# Antibody Fv mutations against a DUF3906 domain-containing protein

The target is a DUF3906 domain-containing protein, with the sequence: MNLYRFEVTLKGNEVIHVVIAAENDEDAFRLVDVEIEKHFLKLPEIQDISLYEKKKIRKGNGFVLSRLETA

The starting Fv, numbered sequentially along each of its heavy (HC) and light (LC) chains, is: VH: EVQLQQSGTVLARPGTSVKMSCKASGYTFTDYNIHWVKQRPGQGLEWIGSINTKNGEANYKQKFKGKAKLTAVTSASTAYMEVNSLTNEDSAVYYCTRLGYNSKLDYWGQGTLVTVSA VL: DIQMTQTTSSLSASLGDRVTIGCRASQDIWRQVNWYQQKPDGAVRLLIYYASSLGSGVPSRFSGSGSGTHFSLTISNLEQEDIGTYFCHQQFTKPRTFGSGTKLEIK

In silico complex, binder last:
């Protein structure tokens, strides 16, 4: 069981981050779509899904979610 | 029709900089990221980085951090790449391309040839 | 960084042939692979996305397959216009990486 963090680019170049718990990469990518469908009243179009981090689910593991400008 | 029109061929000397352009037309420029790709003579394609044309955030492959600078001017629907401290290793064709739906690089510019020679 | 390996650098085939171009990823990337064609004049276009989905306006003689670490592009019934170089490209994670390319020539 792993914790996945995705960067998702939506229609209009909007960027969100989606965190998924899944057994494998295939399920994790599929579940991104599922979570987005649950979250939005109108289903947004997805331009891109990019995996940022993958960690095993265990005590002490987590992600820092921050918005940083890069050059 | 979606088009990405790139600036013309550059002949440059070592140690100088070049700034090339990628003008978009036929779509809303701020709705799609622009990616940049390098191809040395006789070689394959190498991803340089991308720029979010809405918020101006750029991402770079590690080897290009500090070497390439990606910018976008929304009022001109134009993305730019500047490559500094030119060496022979920078002689290449540089492509801009649009990231479309389903993670597709769906439209490509014609390429800008940069030749660095003493 | 994920390395994409195309071990075959060039192929030569006859009109009407069926060819298969391979690509291997240095780690499991599920099916997050696209295929691109570069024509001899340098023009690049998308052929296949998500390992097997056909790009818009791409002839059905192009097909893609594979998942995990091994991927293939198949061109059936080769035509003269299919001359060019074919690249696989991973979109699993950043930095996005291309394979080294496979050049296709028609006898």
């Amino acid at each position: 069981m792993n914790l996945y963090r995705f960067e998702v680019t939506l229609k209009g170049n909007e960027v969100i981050h989606v965190v998924i718990a899944a057994e494998n990469d295939e399920d994790a990518f599929r579940l991104v779509d599922v979570e987005i469908e649950k979250h939005f009243l109108k289903l947004p179009e997805i331009q891109d899904i990019s995996l940022y981090e993958k960690k095993k689910i265990r005590k002490g593991n987590g992600f820092v979610l921050s918005r940083l400008e890069t050059a | 029709e979606v088009q990405l029109q790139q600036s013309g061929t550059v002949l440059a000397r070592p140690g100088t900089s070049v700034k090339m352009s990628c003008k978009a037309s036929g779509y809303t420029f701020t709705d799609y990221n622009i990616h940049w790709v390098k191809q040395r003579p006789g070689q394959g394609l190498e991803w340089i980085g991308s720029i979010n044309t809405k918020n101006g955030e750029a991402n770079y492959k590690q080897k290009f951090k500090g070497k390439a600078k990606l910018t976008a001017v929304t009022s001109a629907s134009t993305a730019y790449m500047e490559v500094n401290s030119l060496t022979n290793e920078d002689s290449a064709v540089y492509y801009c391309t649009r990231l479309g739906y389903n993670s597709k690089l769906d439209y490509w510019g014609q390429g800008t040839l940069v030749t660095v020679s003493a | 960084d994920i390395q994409m390996t195309q071990t075959t650098s060039s192929l030569s085939a006859s009109l009407g042939d069926r060819v298969t171009i391979g690509c291997r990823a240095s780690q499991d990337i599920w099916r997050q692979v696209n295929w691109y064609q570069q024509k001899p004049d340098g023009a690049v276009r998308l052929l296949i996305y998500y390992a097997s989905s056909l790009g818009s306006g791409v002839p059905s003689r192009f097909s893609g397959s594979g998942s995990g670490t091994h991927f293939s592009l198949t061109i059936s019934n080769l035509e003269q216009e299919d001359i060019g170089t074919y690249f696989c490209h991973q979109q699993f994670t950043k930095p996005r990486t291309f394979g080294s390319g496979t050049k296709l020539e028609i006898k």

All structures, and all judgments of whether a mutation strengthens, weakens or preserves binding, are computed rather than measured.

## 1. HC Lys54Asn

Given HC Lys54Asn, the model expects diminished binding. This CDR-H2 mutation replaces a long, positive side chain with a short, neutral one. Neither sequence is placed on the target with confidence, so contacts cannot explain the result. The starting design remains the template.

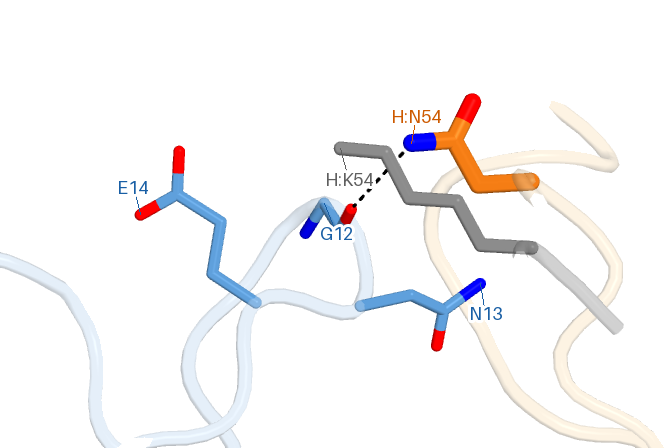
HC Lys54Asn with target Gly12, Asn13 and Glu14, showing the old side chain in gray, the new one in orange and target residues in blue. Dashes in these pictures mark polar contacts in a single prediction; the description keeps to bonds found in a majority of the models.

## 2. LC Phe92Tyr

The sequence containing LC Phe92Tyr is predicted to bind more tightly and becomes the template. A confident binding mode now emerges. In CDR-L3, Tyr92 lies against target Asp25, Phe29 and Leu51, hydrogen-bonds to Asp25 and pairs its backbone with that of Leu51. Tyrosine plausibly suits this site because its ring covers the hydrophobic residues while its hydroxyl serves the neighboring carboxylate.

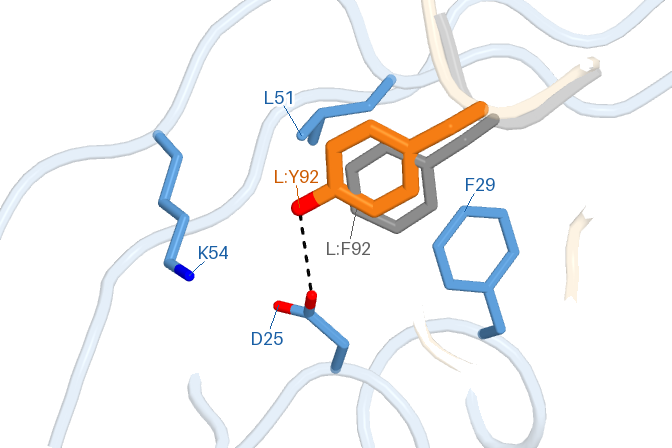
LC Phe92Tyr with target Asp25, Phe29, Leu51 and Lys54.

## 3. HC Ser103Asp

Once HC Ser103Asp is in the sequence, predicted affinity is lower. Ser103, in CDR-H3, forms a main-chain hydrogen bond with target Gln47 and also hydrogen-bonds to target Asp48. With aspartate, the complex can no longer be modelled confidently. Repulsion between the new carboxylate and Asp48 is a likely cause, and the template keeps serine.

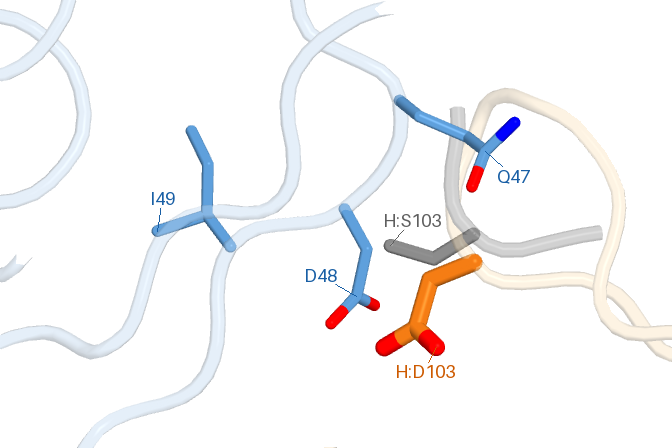
HC Ser103Asp with target Gln47, Asp48 and Ile49.

## 4. HC Gly100Arg

The HC Gly100Arg variant's affinity is estimated to be lower than the template's. Gly100, in CDR-H3, only grazes target Gln47, and the arginine variant has no reliable placement on the target. Arginine's length or charge may be hard to accommodate here, although no contacts are available to confirm this. Glycine stays.

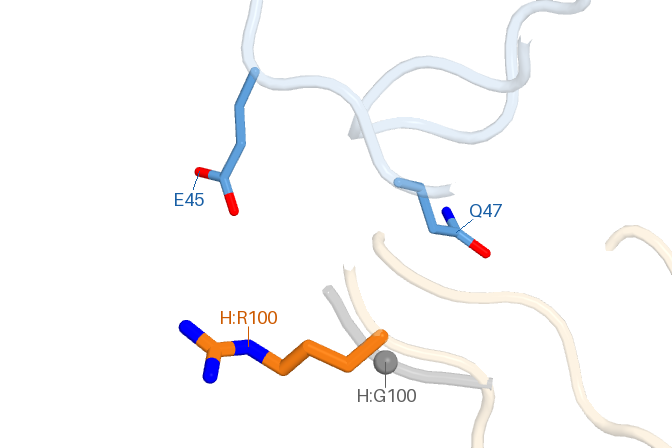
HC Gly100Arg with target Glu45 and Gln47.

## 5. HC Tyr101Ala

The computed effect of HC Tyr101Ala is favorable for binding, and the mutation is carried forward. In CDR-H3, Tyr101 rests against target Ile46 and Gln47, whereas alanine only brushes these residues and target Glu45.

The gains appear in CDR-H1. HC Asp31 now meets target Lys11 and pairs its backbone with target Gly12, and the HC Asn33 backbone hydrogen-bonds to target Asn13. HC Lys54 loses a salt bridge to target Glu14. Removing the ring may let the heavy chain settle differently in this template.

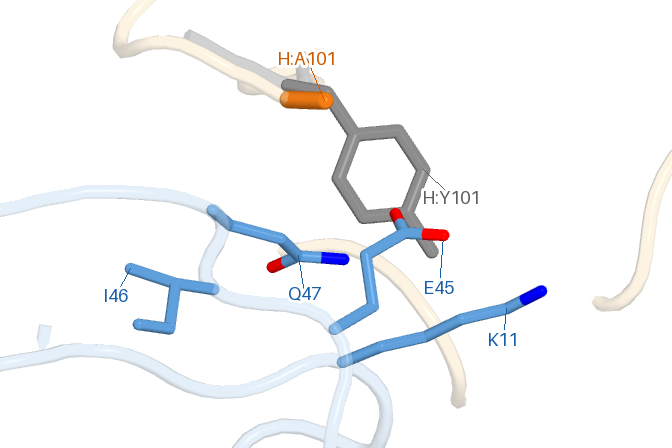
HC Tyr101Ala with target Lys11, Glu45, Ile46 and Gln47.

## 6. LC Tyr92Phe

On this prediction, the reversion LC Tyr92Phe makes binding weaker. Phenylalanine preserves the packing against target Asp25, Phe29 and Leu51 and the backbone bond to Leu51, but cannot hydrogen-bond to Asp25. HC Asp31 gains contact with target Gly12, evidently without compensating. The comparison points to the hydroxyl as tyrosine's advantage, and Tyr92 is retained.

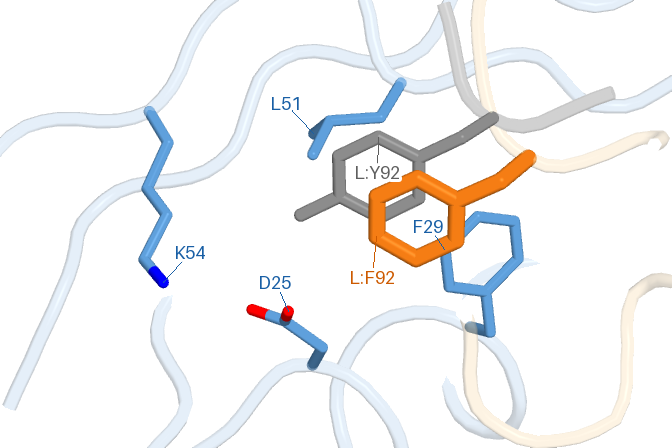
LC Tyr92Phe with target Asp25, Phe29, Leu51 and Lys54.

## 7. HC Tyr32Arg

With HC Tyr32Arg, the model expects binding to decline. The CDR-H1 tyrosine lies against target Lys11 and Gln47. Arginine keeps the Gln47 contact and forms a salt bridge with target Glu45, but gives up Lys11. The ion pair apparently does not repay the lost aromatic packing, and a positive charge may be unwelcome near that lysine. The template is unchanged.

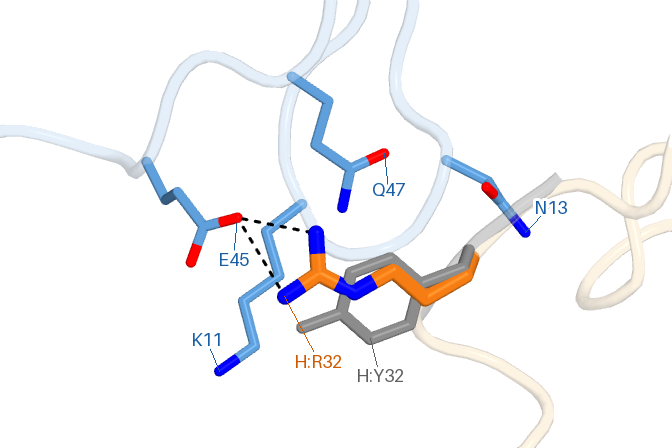
HC Tyr32Arg with target Lys11, Asn13, Glu45 and Gln47.

## 8. LC Thr93Gly

The sequence containing LC Thr93Gly is predicted to bind much more loosely. Thr93, in CDR-L3, hydrogen-bonds to the backbone of target Leu51, while glycine makes only marginal contact with target Ser50 and Leu51. Besides losing that bond, glycine probably makes the loop more flexible where it meets a target strand. Threonine is kept.

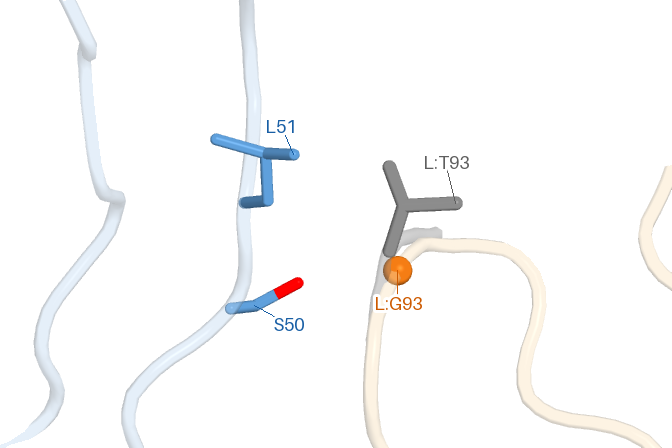
LC Thr93Gly with target Ser50 and Leu51.

## 9. HC Asn33Arg

Once HC Asn33Arg is introduced, predicted affinity is much higher, and this candidate becomes the template. Asn33, in CDR-H1, hydrogen-bonds to target Asn13 and to the backbone of target Ala71, against which it also rests. Arginine leaves Ala71, lies along Asn13, bonds to its backbone and forms a salt bridge with target Glu69.

Nearby, the HC Thr53 backbone gains a hydrogen bond to Asn13, while HC Asn52 loses its bond to that residue's backbone. The benefit probably comes from a side chain long enough to engage both the Asn13 loop and the acidic Glu69.

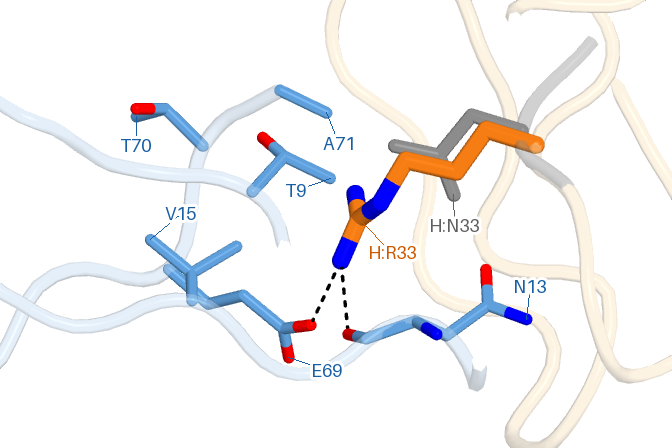
HC Asn33Arg with target Thr9, Asn13, Val15, Glu69, Thr70 and Ala71.

## 10. HC Gly100His

The HC Gly100His variant's affinity is estimated to be close to the template's. Where glycine skims target Gln47, histidine skims both Gln47 and target Glu45, and neighboring HC Leu99 comes to rest against Gln47. The ring appears to fit without finding a useful partner, and it is not adopted.

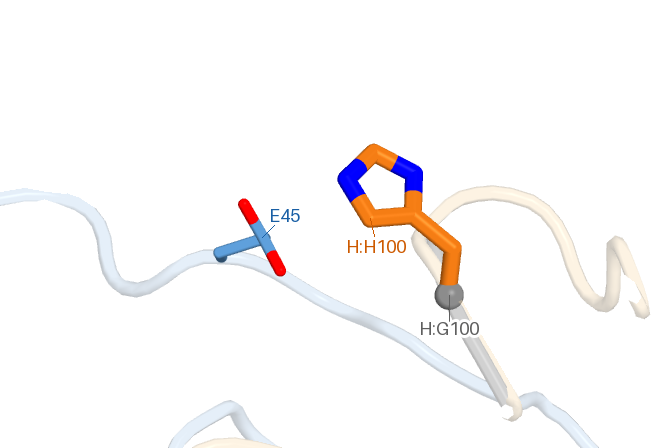
HC Gly100His with target Glu45.

## 11. LC Lys94Ala

The computed effect of LC Lys94Ala is strongly unfavorable for binding. In CDR-L3, Lys94 forms a salt bridge with target Glu7 and lies against target Ser50 and Ala71. Alanine keeps only faint contact with Ser50 and target Leu51, and the bridge from HC Arg33 to target Glu69 also disappears.

HC Asn52 regains its bond to the target Asn13 backbone and HC Leu99 meets target Asp48, but these gains seem minor beside the lost ion pairs. Lysine remains in the template.

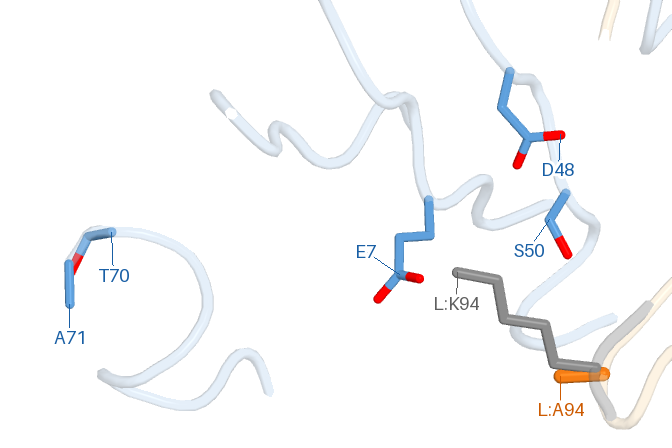
LC Lys94Ala with target Glu7, Asp48, Ser50, Thr70 and Ala71.

## 12. LC Tyr92Leu

On this prediction, LC Tyr92Leu weakens binding. Leucine still contacts target Phe29 and Leu51 and keeps the backbone pairing, but loses both the packing and the hydrogen bond with target Asp25. An unfavorable approach between LC Asp28 and Asp25 is relieved, apparently to insufficient benefit. As with phenylalanine, hydrophobic contact alone seems not to match tyrosine, which stays.

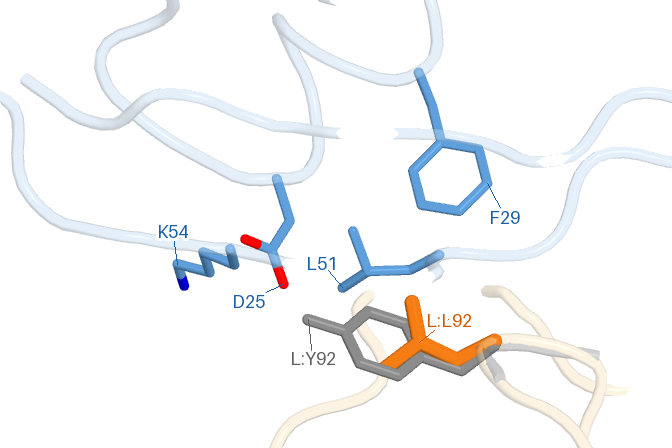
LC Tyr92Leu with target Asp25, Phe29, Leu51 and Lys54.

## 13. HC Gly100Asn

Given HC Gly100Asn, the model expects essentially unaltered binding. Asparagine adds only a glancing contact with target Glu45 to glycine's with target Gln47. Elsewhere, HC Ser50 and Asn52 gain hydrogen bonds to the backbones of target Ala71 and Asn13, respectively, and HC Leu99 meets target Asp48. These additions bring no clear advantage, so the template keeps glycine.

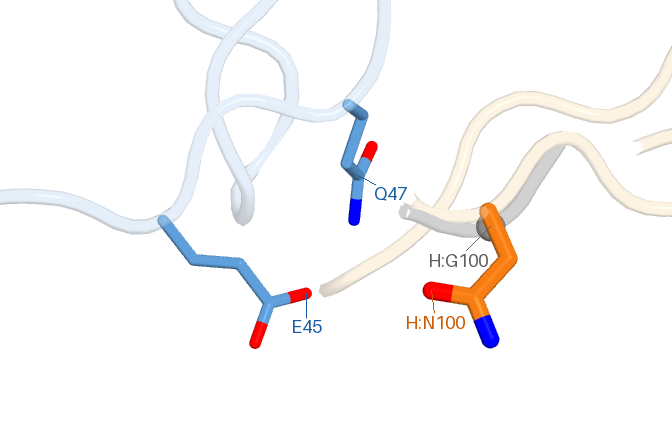
HC Gly100Asn with target Glu45 and Gln47.

## 14. HC Asn59Phe

The sequence containing HC Asn59Phe is predicted to bind more tightly and is taken as the template. Asn59, in CDR-H2, hardly reaches target Glu69, Thr70 and Ala71, whereas phenylalanine sits against Glu69 and Ala71. The broad ring probably fills space beside the target's C-terminal tail.

Other loops also gain contacts. HC Asn102 pairs its backbone with target Ile46, LC Lys94 lies against target Glu7, and LC Arg96 hydrogen-bonds to the backbone of target Ile49.

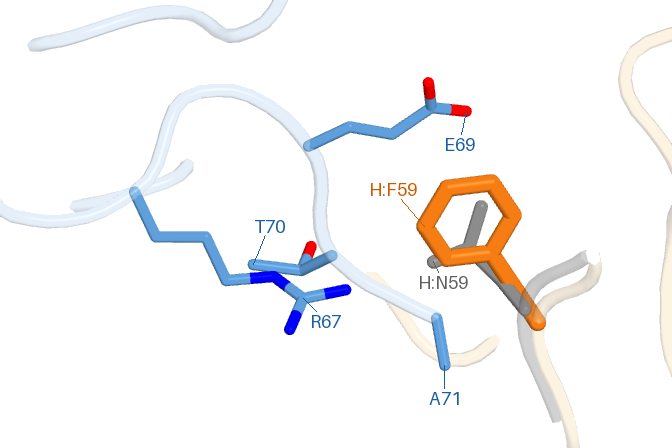
HC Asn59Phe with target Arg67, Glu69, Thr70 and Ala71.

## 15. HC Ala101Tyr

Once the reversion HC Ala101Tyr is in place, predicted affinity is about the same. Alanine now contacts target Glu45, and tyrosine extends this to target Ile46 and Gln47. In exchange, HC Tyr32 loses contact with target Lys11, HC Arg33 loses target Thr9, and HC Asn102 shifts its backbone bond from Ile46 to Gln47.

These changes may cancel, which suggests that alanine's earlier advantage depends on the surrounding sequence. Ala101 is retained.

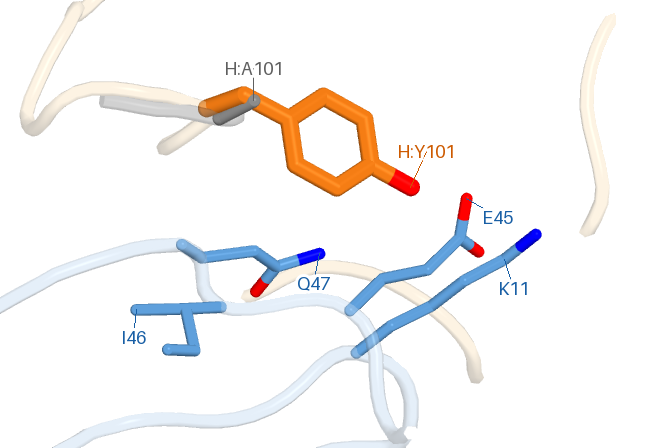
HC Ala101Tyr with target Lys11, Glu45, Ile46 and Gln47.

## 16. HC Lys54Arg

The HC Lys54Arg variant's affinity is estimated to be near the template's. Both residues hydrogen-bond to the backbone of target Gly12 and lie against target Asn13. The two long, positive side chains appear interchangeable here, and lysine stays.

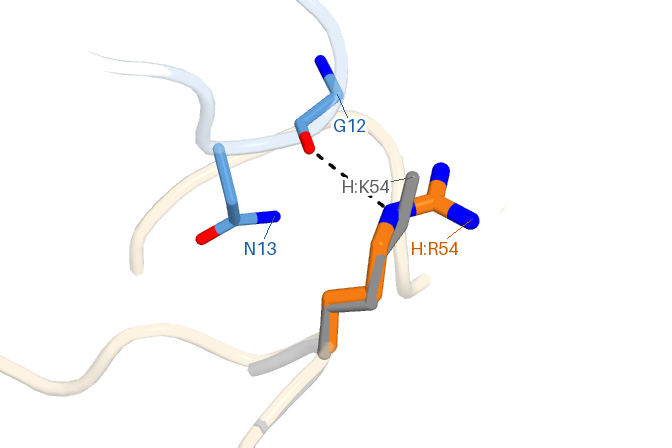
HC Lys54Arg with target Gly12 and Asn13.

## Final design and what the predictions favor

The best design is candidate 14, which carries LC Phe92Tyr, HC Tyr101Ala, HC Asn33Arg and HC Asn59Phe. It has a confidently modelled interface and is predicted to bind far better than the starting Fv.

Its sequence is: VH: EVQLQQSGTVLARPGTSVKMSCKASGYTFTDYRIHWVKQRPGQGLEWIGSINTKNGEAFYKQKFKGKAKLTAVTSASTAYMEVNSLTNEDSAVYYCTRLGANSKLDYWGQGTLVTVSA VL: DIQMTQTTSSLSASLGDRVTIGCRASQDIWRQVNWYQQKPDGAVRLLIYYASSLGSGVPSRFSGSGSGTHFSLTISNLEQEDIGTYFCHQQYTKPRTFGSGTKLEIK

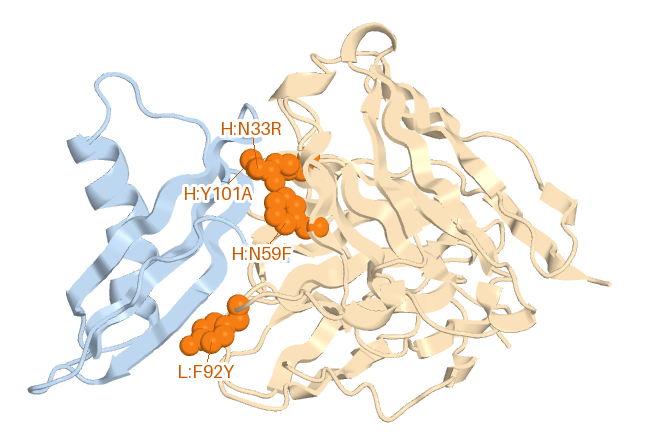
The final complex, with the target in pale blue, the binder in pale orange and side chains that differ from the start as orange spheres.

In CDR-L3, the predictions favor tyrosine at LC 92, whose ring covers target Phe29 and Leu51 while its hydroxyl reaches Asp25. They also favor threonine at LC 93, against target Leu51, and lysine at LC 94, paired with target Glu7. LC Trp30 beside target Phe29 and the salt bridge from LC Arg96 to target Asp48 add to the interface but remain untested.

In the heavy chain, they favor arginine at 33 to span target Asn13 and Glu69, and aromatic rings at 32, beside target Lys11 and Gln47, and at 59, beside the tail. Serine at 103 suits target Asp48, and either lysine or arginine serves at 54. HC 100 tolerates glycine, histidine or asparagine, and HC 101 accepts alanine or tyrosine in the final context.

The predictions argue most strongly against removing the side chain at LC 93 or shortening that at LC 94 to alanine. They also disfavor losing the hydroxyl at LC 92, placing aspartate at HC 103 and using asparagine at HC 54. Positive charge is favored only at particular sites, since arginine at HC 32 or HC 100 lowers predicted affinity despite the nearby target Glu45.